# Mutating a minibinder against ribosomal protein eL27y

The starting design was a helical, 92-residue minibinder that rested its third and fourth helices against the large ribosomal subunit protein eL27y of Arabidopsis thaliana.

Target sequence: MVKFLKQNKAVILLQGRYAGKKAVIIKSFDDGTSDRRYGHCLVAGLKKYPSKVIRKDSAKKTAKKSRVKCFIKLVNYQHLMPTRYTLDVDLKEVATLDALKSKDKKVTALKEAKAKLEERFKTGKNRWFFTKLRF

Starting design: SEKKRLLKEIEKVLLEIIKRAGVDTKEYKKEIKKFIKKMKKFSEKRLKRILRMLKIARAVVEDKELFLVLREPLRKAVAAINDKDFFGDDDD

Computed backbone of the complex, before any changes:
Amino acid sequence: MVKFLKQNKAVILLQGRYAGKKAVIIKSFDDGTSDRRYGHCLVAGLKKYPSKVIRKDSAKKTAKKSRVKCFIKLVNYQHLMPTRYTLDVDLKEVATLDALKSKDKKVTALKEAKAKLEERFKTGKNRWFFTKLRF
Amino acid sequence: SEKKRLLKEIEKVLLEIIKRAGVDTKEYKKEIKKFIKKMKKFSEKRLKRILRMLKIARAVVEDKELFLVLREPLRKAVAAINDKDFFGDDDD
Repeated sequence: MVKFLKQNKAVILLQGRYAGKKAVIIKSFDDGTSDRRYGHCLVAGLKKYPSKVIRKDSAKKTAKKSRVKCFIKLVNYQHLMPTRYTLDVDLKEVATLDALKSKDKKVTALKEAKAKLEERFKTGKNRWFFTKLRF
Repeated sequence: SEKKRLLKEIEKVLLEIIKRAGVDTKEYKKEIKKFIKKMKKFSEKRLKRILRMLKIARAVVEDKELFLVLREPLRKAVAAINDKDFFGDDDD
């Protein structure tokens, strides 16, 4: 399990309010930290997924369909399932442990993560990550 | 009873995971029966949590390679689930 939980690995949450949602690992803490004495990682994930965009859609409709909502949280390794997929969006400087320490910093980090994820979706890359898991 | 229903559904989902993975089902059917027998003593709350976890695993397991990687971690995670473990991961 641990060897498959590396930066940029796409994972699926198994528990909590985001259970079944796709996320990407930003930073791993295999040996834990002082606050969390177990293996865990910082993830950024999709709370709301974008809609399918088709050729007929106007620029305005395409922009609306491309919107996402995201989350940033610390997650126990036991509550994640690794996948073979990766997502190489640069979120390391945006979604940090420091950003989770205050509400204002978290809101800013979520805004920036949202923008980067929406930009990636619009390229058409990583389609699996942006497709809602059906279970 | 609700417990009996949950146990039947857990068994069904486990079999679906095996089928989706494309592995030899004969040996895994025996392992599944042993799991279900152990789960008979679990609470309804614990069984519901196990079922939710297994449904997510069913959606993720696409082939034999991923099944083999996840088999032992998932078995250990299911065995470790109890009524207390629920509280730790929703604190953000």

On binder helix 3, Met53, Ile56, Ala57, Ala59 and Val60 covered a nonpolar target patch formed by Ile12, Leu14, Ala19, Gly20, Met81, Leu133 and Phe135. On helix 4, Val69 met target Phe4, Leu70 met target Met81 and Pro82, and Pro73 met target Met1. Salt bridges joined binder Asp63 to target Arg84, and binder Asp92 to target Arg17 and Lys73.

All structures and changes in binding described here came from computation, not experiment. Each mutant was compared with its parent, the best design up to that point.

## 1. F86N

F86N raised the predicted affinity and was carried forward. In binder helix 5, Phe86 had found no lasting partner, while Asn86 just grazed target Gln15 and His79. A small amide may have suited these polar neighbours better than an unused aromatic ring, but such faint contacts did not explain the gain.

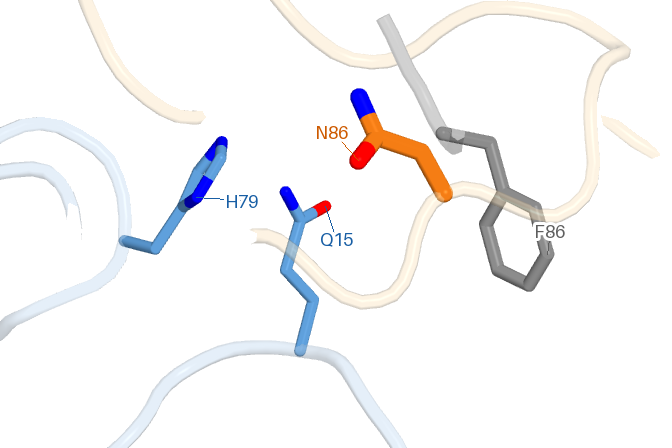
F86N beside target Gln15 and His79, with the old side chain in gray, the new one in orange and target residues in blue. Here and below, any dashes link polar atoms that lie close in one sampled model; a bond that most other predictions lack is treated as absent in the text.

## 2. E62W

With E62W, the modelled interaction got weaker, so the parent stayed. Binder Glu62, in a loop, had lain at the edge of contact with target Arg84 and Tyr85, and the tryptophan could not be placed reliably. Its bulk may have been hard to accommodate, though the cause remained uncertain.

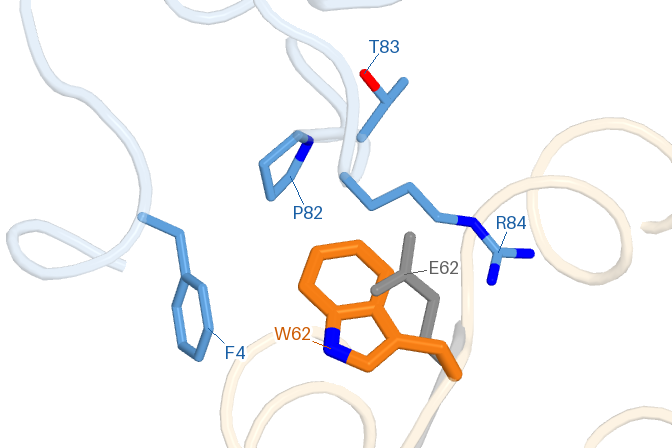
E62W, with the old binder laid onto the new pose, near target Phe4, Pro82, Thr83 and Arg84.

## 3. P73K and K84E

Together, P73K and K84E gave a much higher predicted affinity, and this mutant became the parent. In binder helix 4, Pro73 had reached only target Met1. Lys73 lay against target Leu14, Gln78 and Met81, hydrogen-bonded to the backbone of Tyr77 and Leu80, and bonded to Gln78 through its own backbone. Binder position 84, in helix 5, held no stable contact before or after.

Proline lacks a backbone NH and tends to distort helices, so its removal plausibly helped, although this pair alone could not assign the credit.

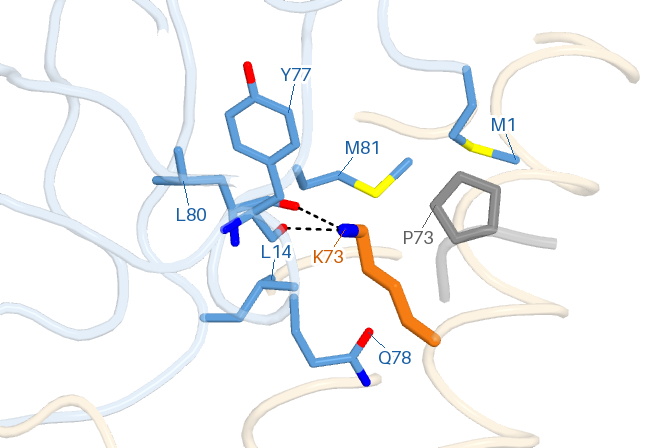
P73K among target Met1, Leu14, Tyr77, Gln78, Leu80 and Met81.

## 4. K73S

K73S left the predicted affinity about the same and was not kept. Serine gave up the lysine's contacts and made a hydrogen bond to the backbone of target Gln78, while binder Asn86, Asp89 and Asp90 found new interactions. The long, charged side chain therefore seemed dispensable.

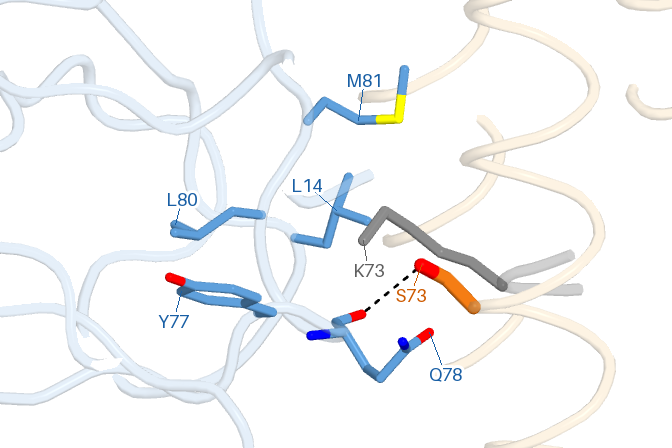
K73S with target Leu14, Tyr77, Gln78, Leu80 and Met81.

## 5. L66D and F87W

The mutant carrying L66D and F87W was level with the parent by the score, and neither mutation was retained. Binder Leu66, in helix 4, had rested on target Met81 and Pro82, whereas aspartate only brushed Met81. In helix 5, Trp87 preserved the phenylalanine's contact with target Gln15, added a backbone hydrogen bond to it and reached target His79. A loss and a gain may have cancelled, or both may have mattered little.

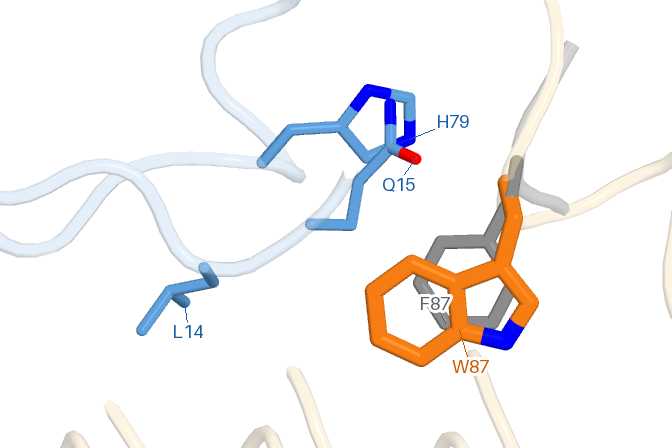
F87W near target Leu14, Gln15 and His79.

## 6. K73P and N86Y

Combining K73P with N86Y made the modelled interaction far weaker, and the pair was dropped. Binder Pro73 again touched only target Met1, without the hydrogen bonds to Tyr77, Gln78 and Leu80. In the parent, binder Asn86 had made a backbone hydrogen bond to target His79, but Tyr86 merely skimmed target Gly16.

The binder also shifted, with its Leu66 and Val69 leaving target Met81. Proline was the likelier cause, given its poor fit in helices, but the tyrosine could not yet be excluded.

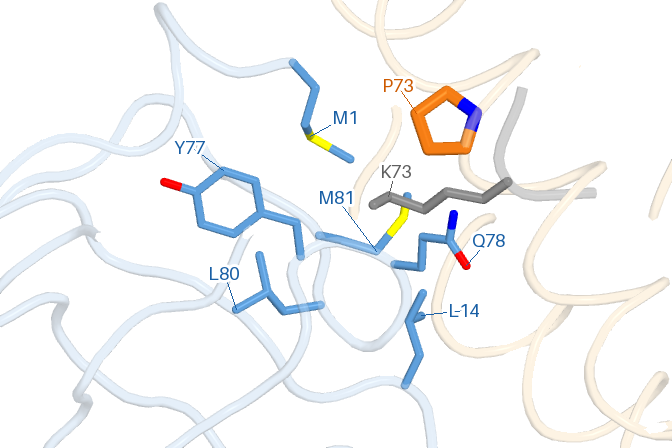
K73P with target Met1, Leu14, Tyr77, Gln78, Leu80 and Met81.

## 7. K73Y

Predicted affinity hardly moved with K73Y, so lysine stayed. Binder Tyr73 lay against target Met1, Leu14, Tyr77, Gln78 and Leu80, and reproduced the hydrogen bonds to the backbone of Tyr77 and Leu80. Like lysine, tyrosine has a nonpolar body tipped with a hydrogen-bond donor, which may have let it do the same job.

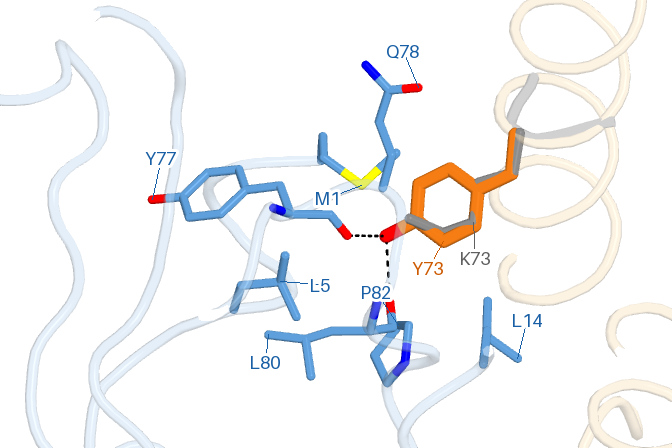
K73Y among target Met1, Leu5, Leu14, Tyr77, Gln78, Leu80 and Pro82.

## 8. E62L

E62L made no appreciable difference to the modelled strength of binding and was set aside. In this parent, binder Glu62 formed a salt bridge with target Arg84, and leucine leaned against that arginine instead. The charge pair apparently offered little over simple packing, although new contacts from binder Phe87 and Gly88 might have compensated.

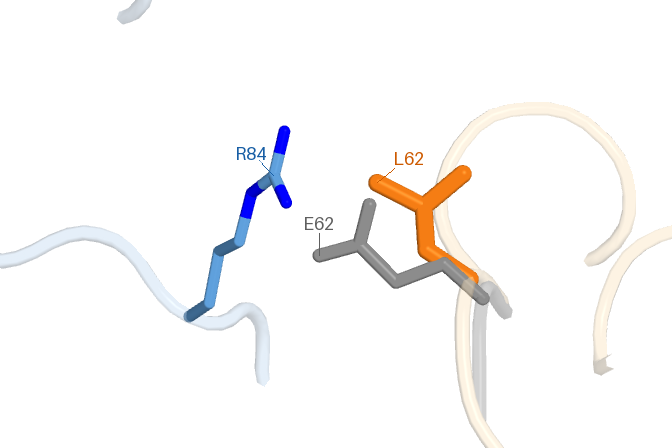
E62L beside target Arg84.

## 9. E65L

By the score, E65L was neither superior nor inferior, and the parent stood. Both glutamate and leucine at this helix 4 position touched target Phe4. Giving the aromatic ring a more hydrophobic neighbour brought no evident benefit.

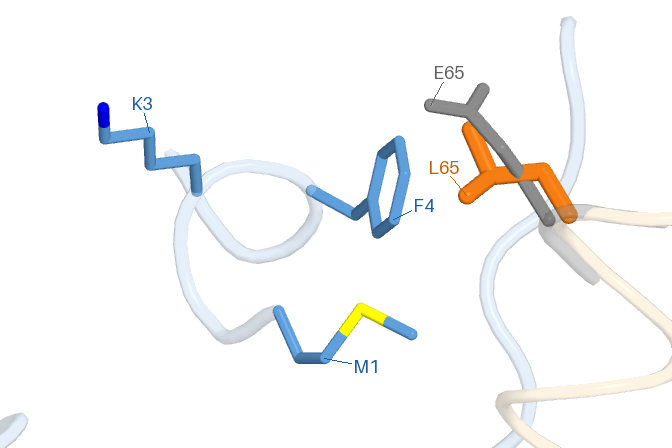
E65L near target Met1, Lys3 and Phe4.

## 10. K73Y and F87V

K73Y with F87V yielded about the same predicted affinity, and neither was carried forward. Binder Tyr73 repeated its contacts from mutant 7. Val87 lost the phenylalanine's contact with target Gln15 but made a backbone hydrogen bond to target Asn76. Since K73Y alone had been neutral, the ring at binder position 87 appeared unnecessary.

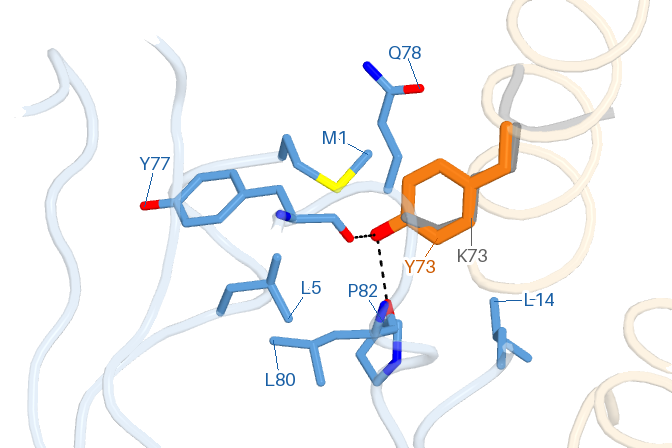
K73Y in the double mutant, with target Met1, Leu5, Leu14, Tyr77, Gln78, Leu80 and Pro82.

## 11. K76A

After K76A, the modelled interaction was about as strong as before, so the parent was retained. Binder Lys76, in helix 4, had lain against target Gln78, which the short alanine scarcely reached. That contact probably contributed little.

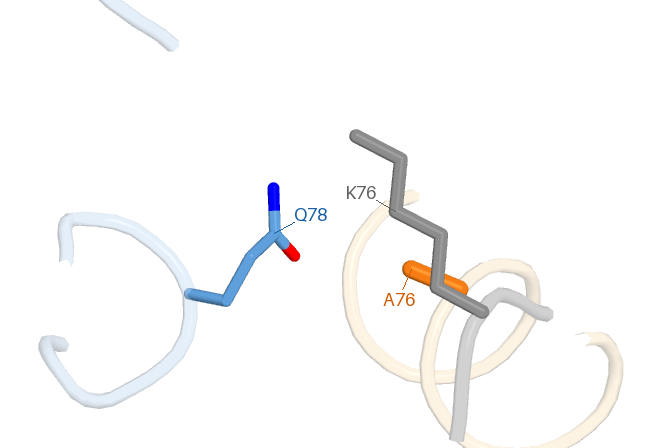
K76A beside target Gln78.

## 12. N86Y

N86Y on its own was superior by the score and became the new parent. Binder Tyr86 kept the backbone hydrogen bond to target His79, while also settling against target Gln78 and hydrogen-bonding to its backbone. Binder Lys73 and Lys76 stopped packing against that glutamine, though Lys73 now bonded to its backbone.

A ring with a polar tip may have supplied a combination that neither phenylalanine nor asparagine could, although phenylalanine was seen only alongside Pro73. This design differed from mutant 6 only at binder position 73, which tied that earlier, large loss to the proline.

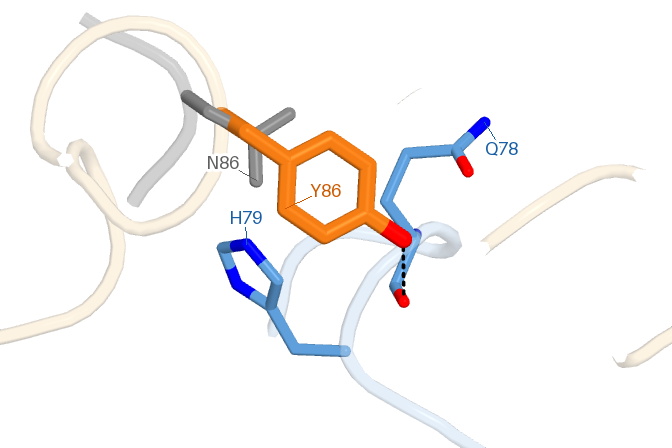
N86Y with target Gln78 and His79.

## 13. D91W

D91W produced no clear change in predicted affinity and was not adopted. In the binder's tail, Asp91 had formed a salt bridge with target Lys73. Tryptophan instead rested against target Arg36 and made a backbone hydrogen bond to target Lys73, apparently an even trade.

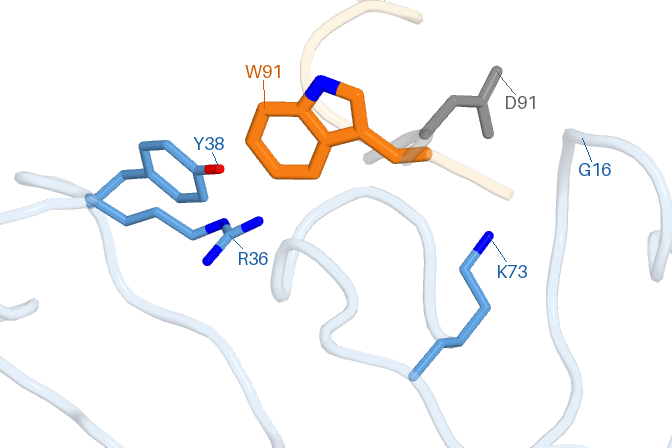
D91W near target Gly16, Arg36, Tyr38 and Lys73.

## 14. L66D

L66D alone roughly matched the parent by the score, and leucine stayed. Binder Asp66 left target Met81 and Pro82 for Met1 and Lys3, forming a salt bridge with the lysine. Binder Asp63 also paired with target Lys3, so these charge interactions may have offset the lost hydrophobic contact. Aspartate had been tolerated without those bridges in mutant 5, however, so the position may simply have been permissive.

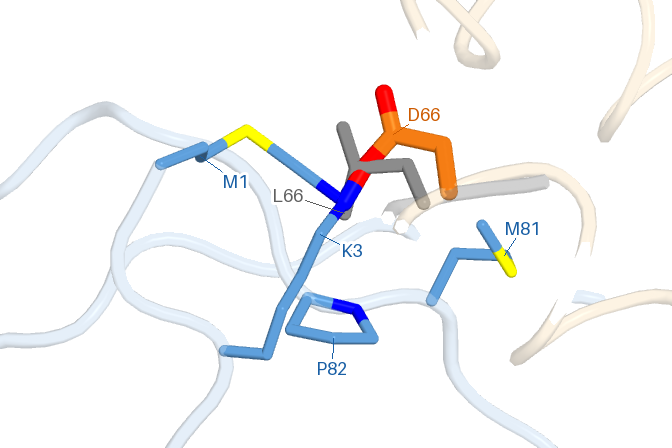
L66D with target Met1, Lys3, Met81 and Pro82.

## 15. G88M

G88M lowered the predicted affinity and was discarded. Binder Gly88, in the loop after helix 5, had made only glancing contact with target His79. Met88 gained a backbone hydrogen bond to target Gln15, and the tail formed other new bonds, while binder Arg52 lost target Ala19. These contacts did not explain the decline; the loop may have needed glycine's flexibility.

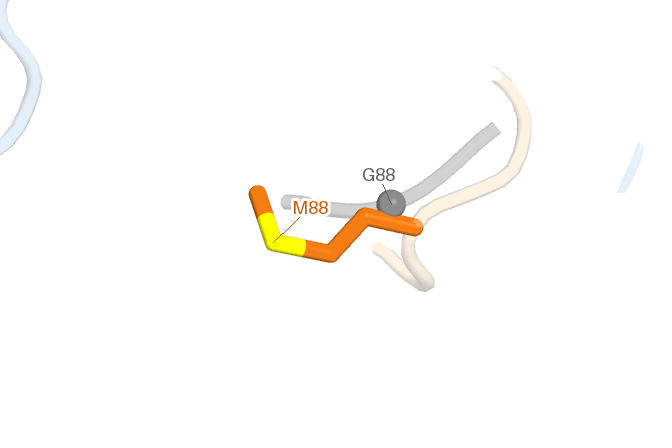
G88M, with no target residue close enough to be drawn.

## The final design and what the target favored

The best design was mutant 12, with a far higher predicted affinity than the start and a confidently modelled interface. It carried P73K, K84E and F86Y, the last reached by way of asparagine.

Final design: SEKKRLLKEIEKVLLEIIKRAGVDTKEYKKEIKKFIKKMKKFSEKRLKRILRMLKIARAVVEDKELFLVLREKLRKAVAAINDEDYFGDDDD

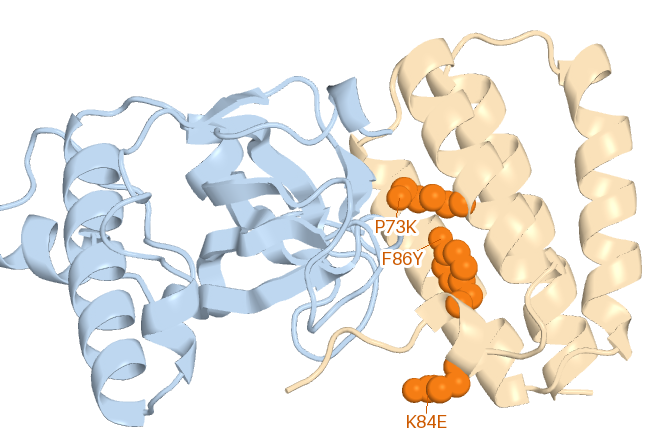
The final complex, with the target in pale blue, the binder in pale orange and side chains that differ from the start as orange spheres.

The favored design had a nonpolar footing. Binder Met53, Ile56 and Ala59 covered the target patch around Leu14, Leu133 and Phe135, while binder Leu66, Val69 and Leu70 gathered around target Met81. Of these binder residues, only Leu66 was varied, so the importance of the others was inferred from contacts alone. The acidic tail added polar bonds to target Gln15, Arg36, Tyr38 and Lys73.

Most clearly, the predictions favored hydrogen bonds to the target backbone from Tyr77 to Leu80. Lysine, serine and tyrosine, all donors, served about equally at binder position 73, and tyrosine did best at position 86. Extra hydrophobicity at binder positions 62, 65 and 91 brought no predicted gain. The predictions favored avoiding tryptophan at 62, keeping glycine rather than methionine at 88 and, above all, keeping proline out of position 73.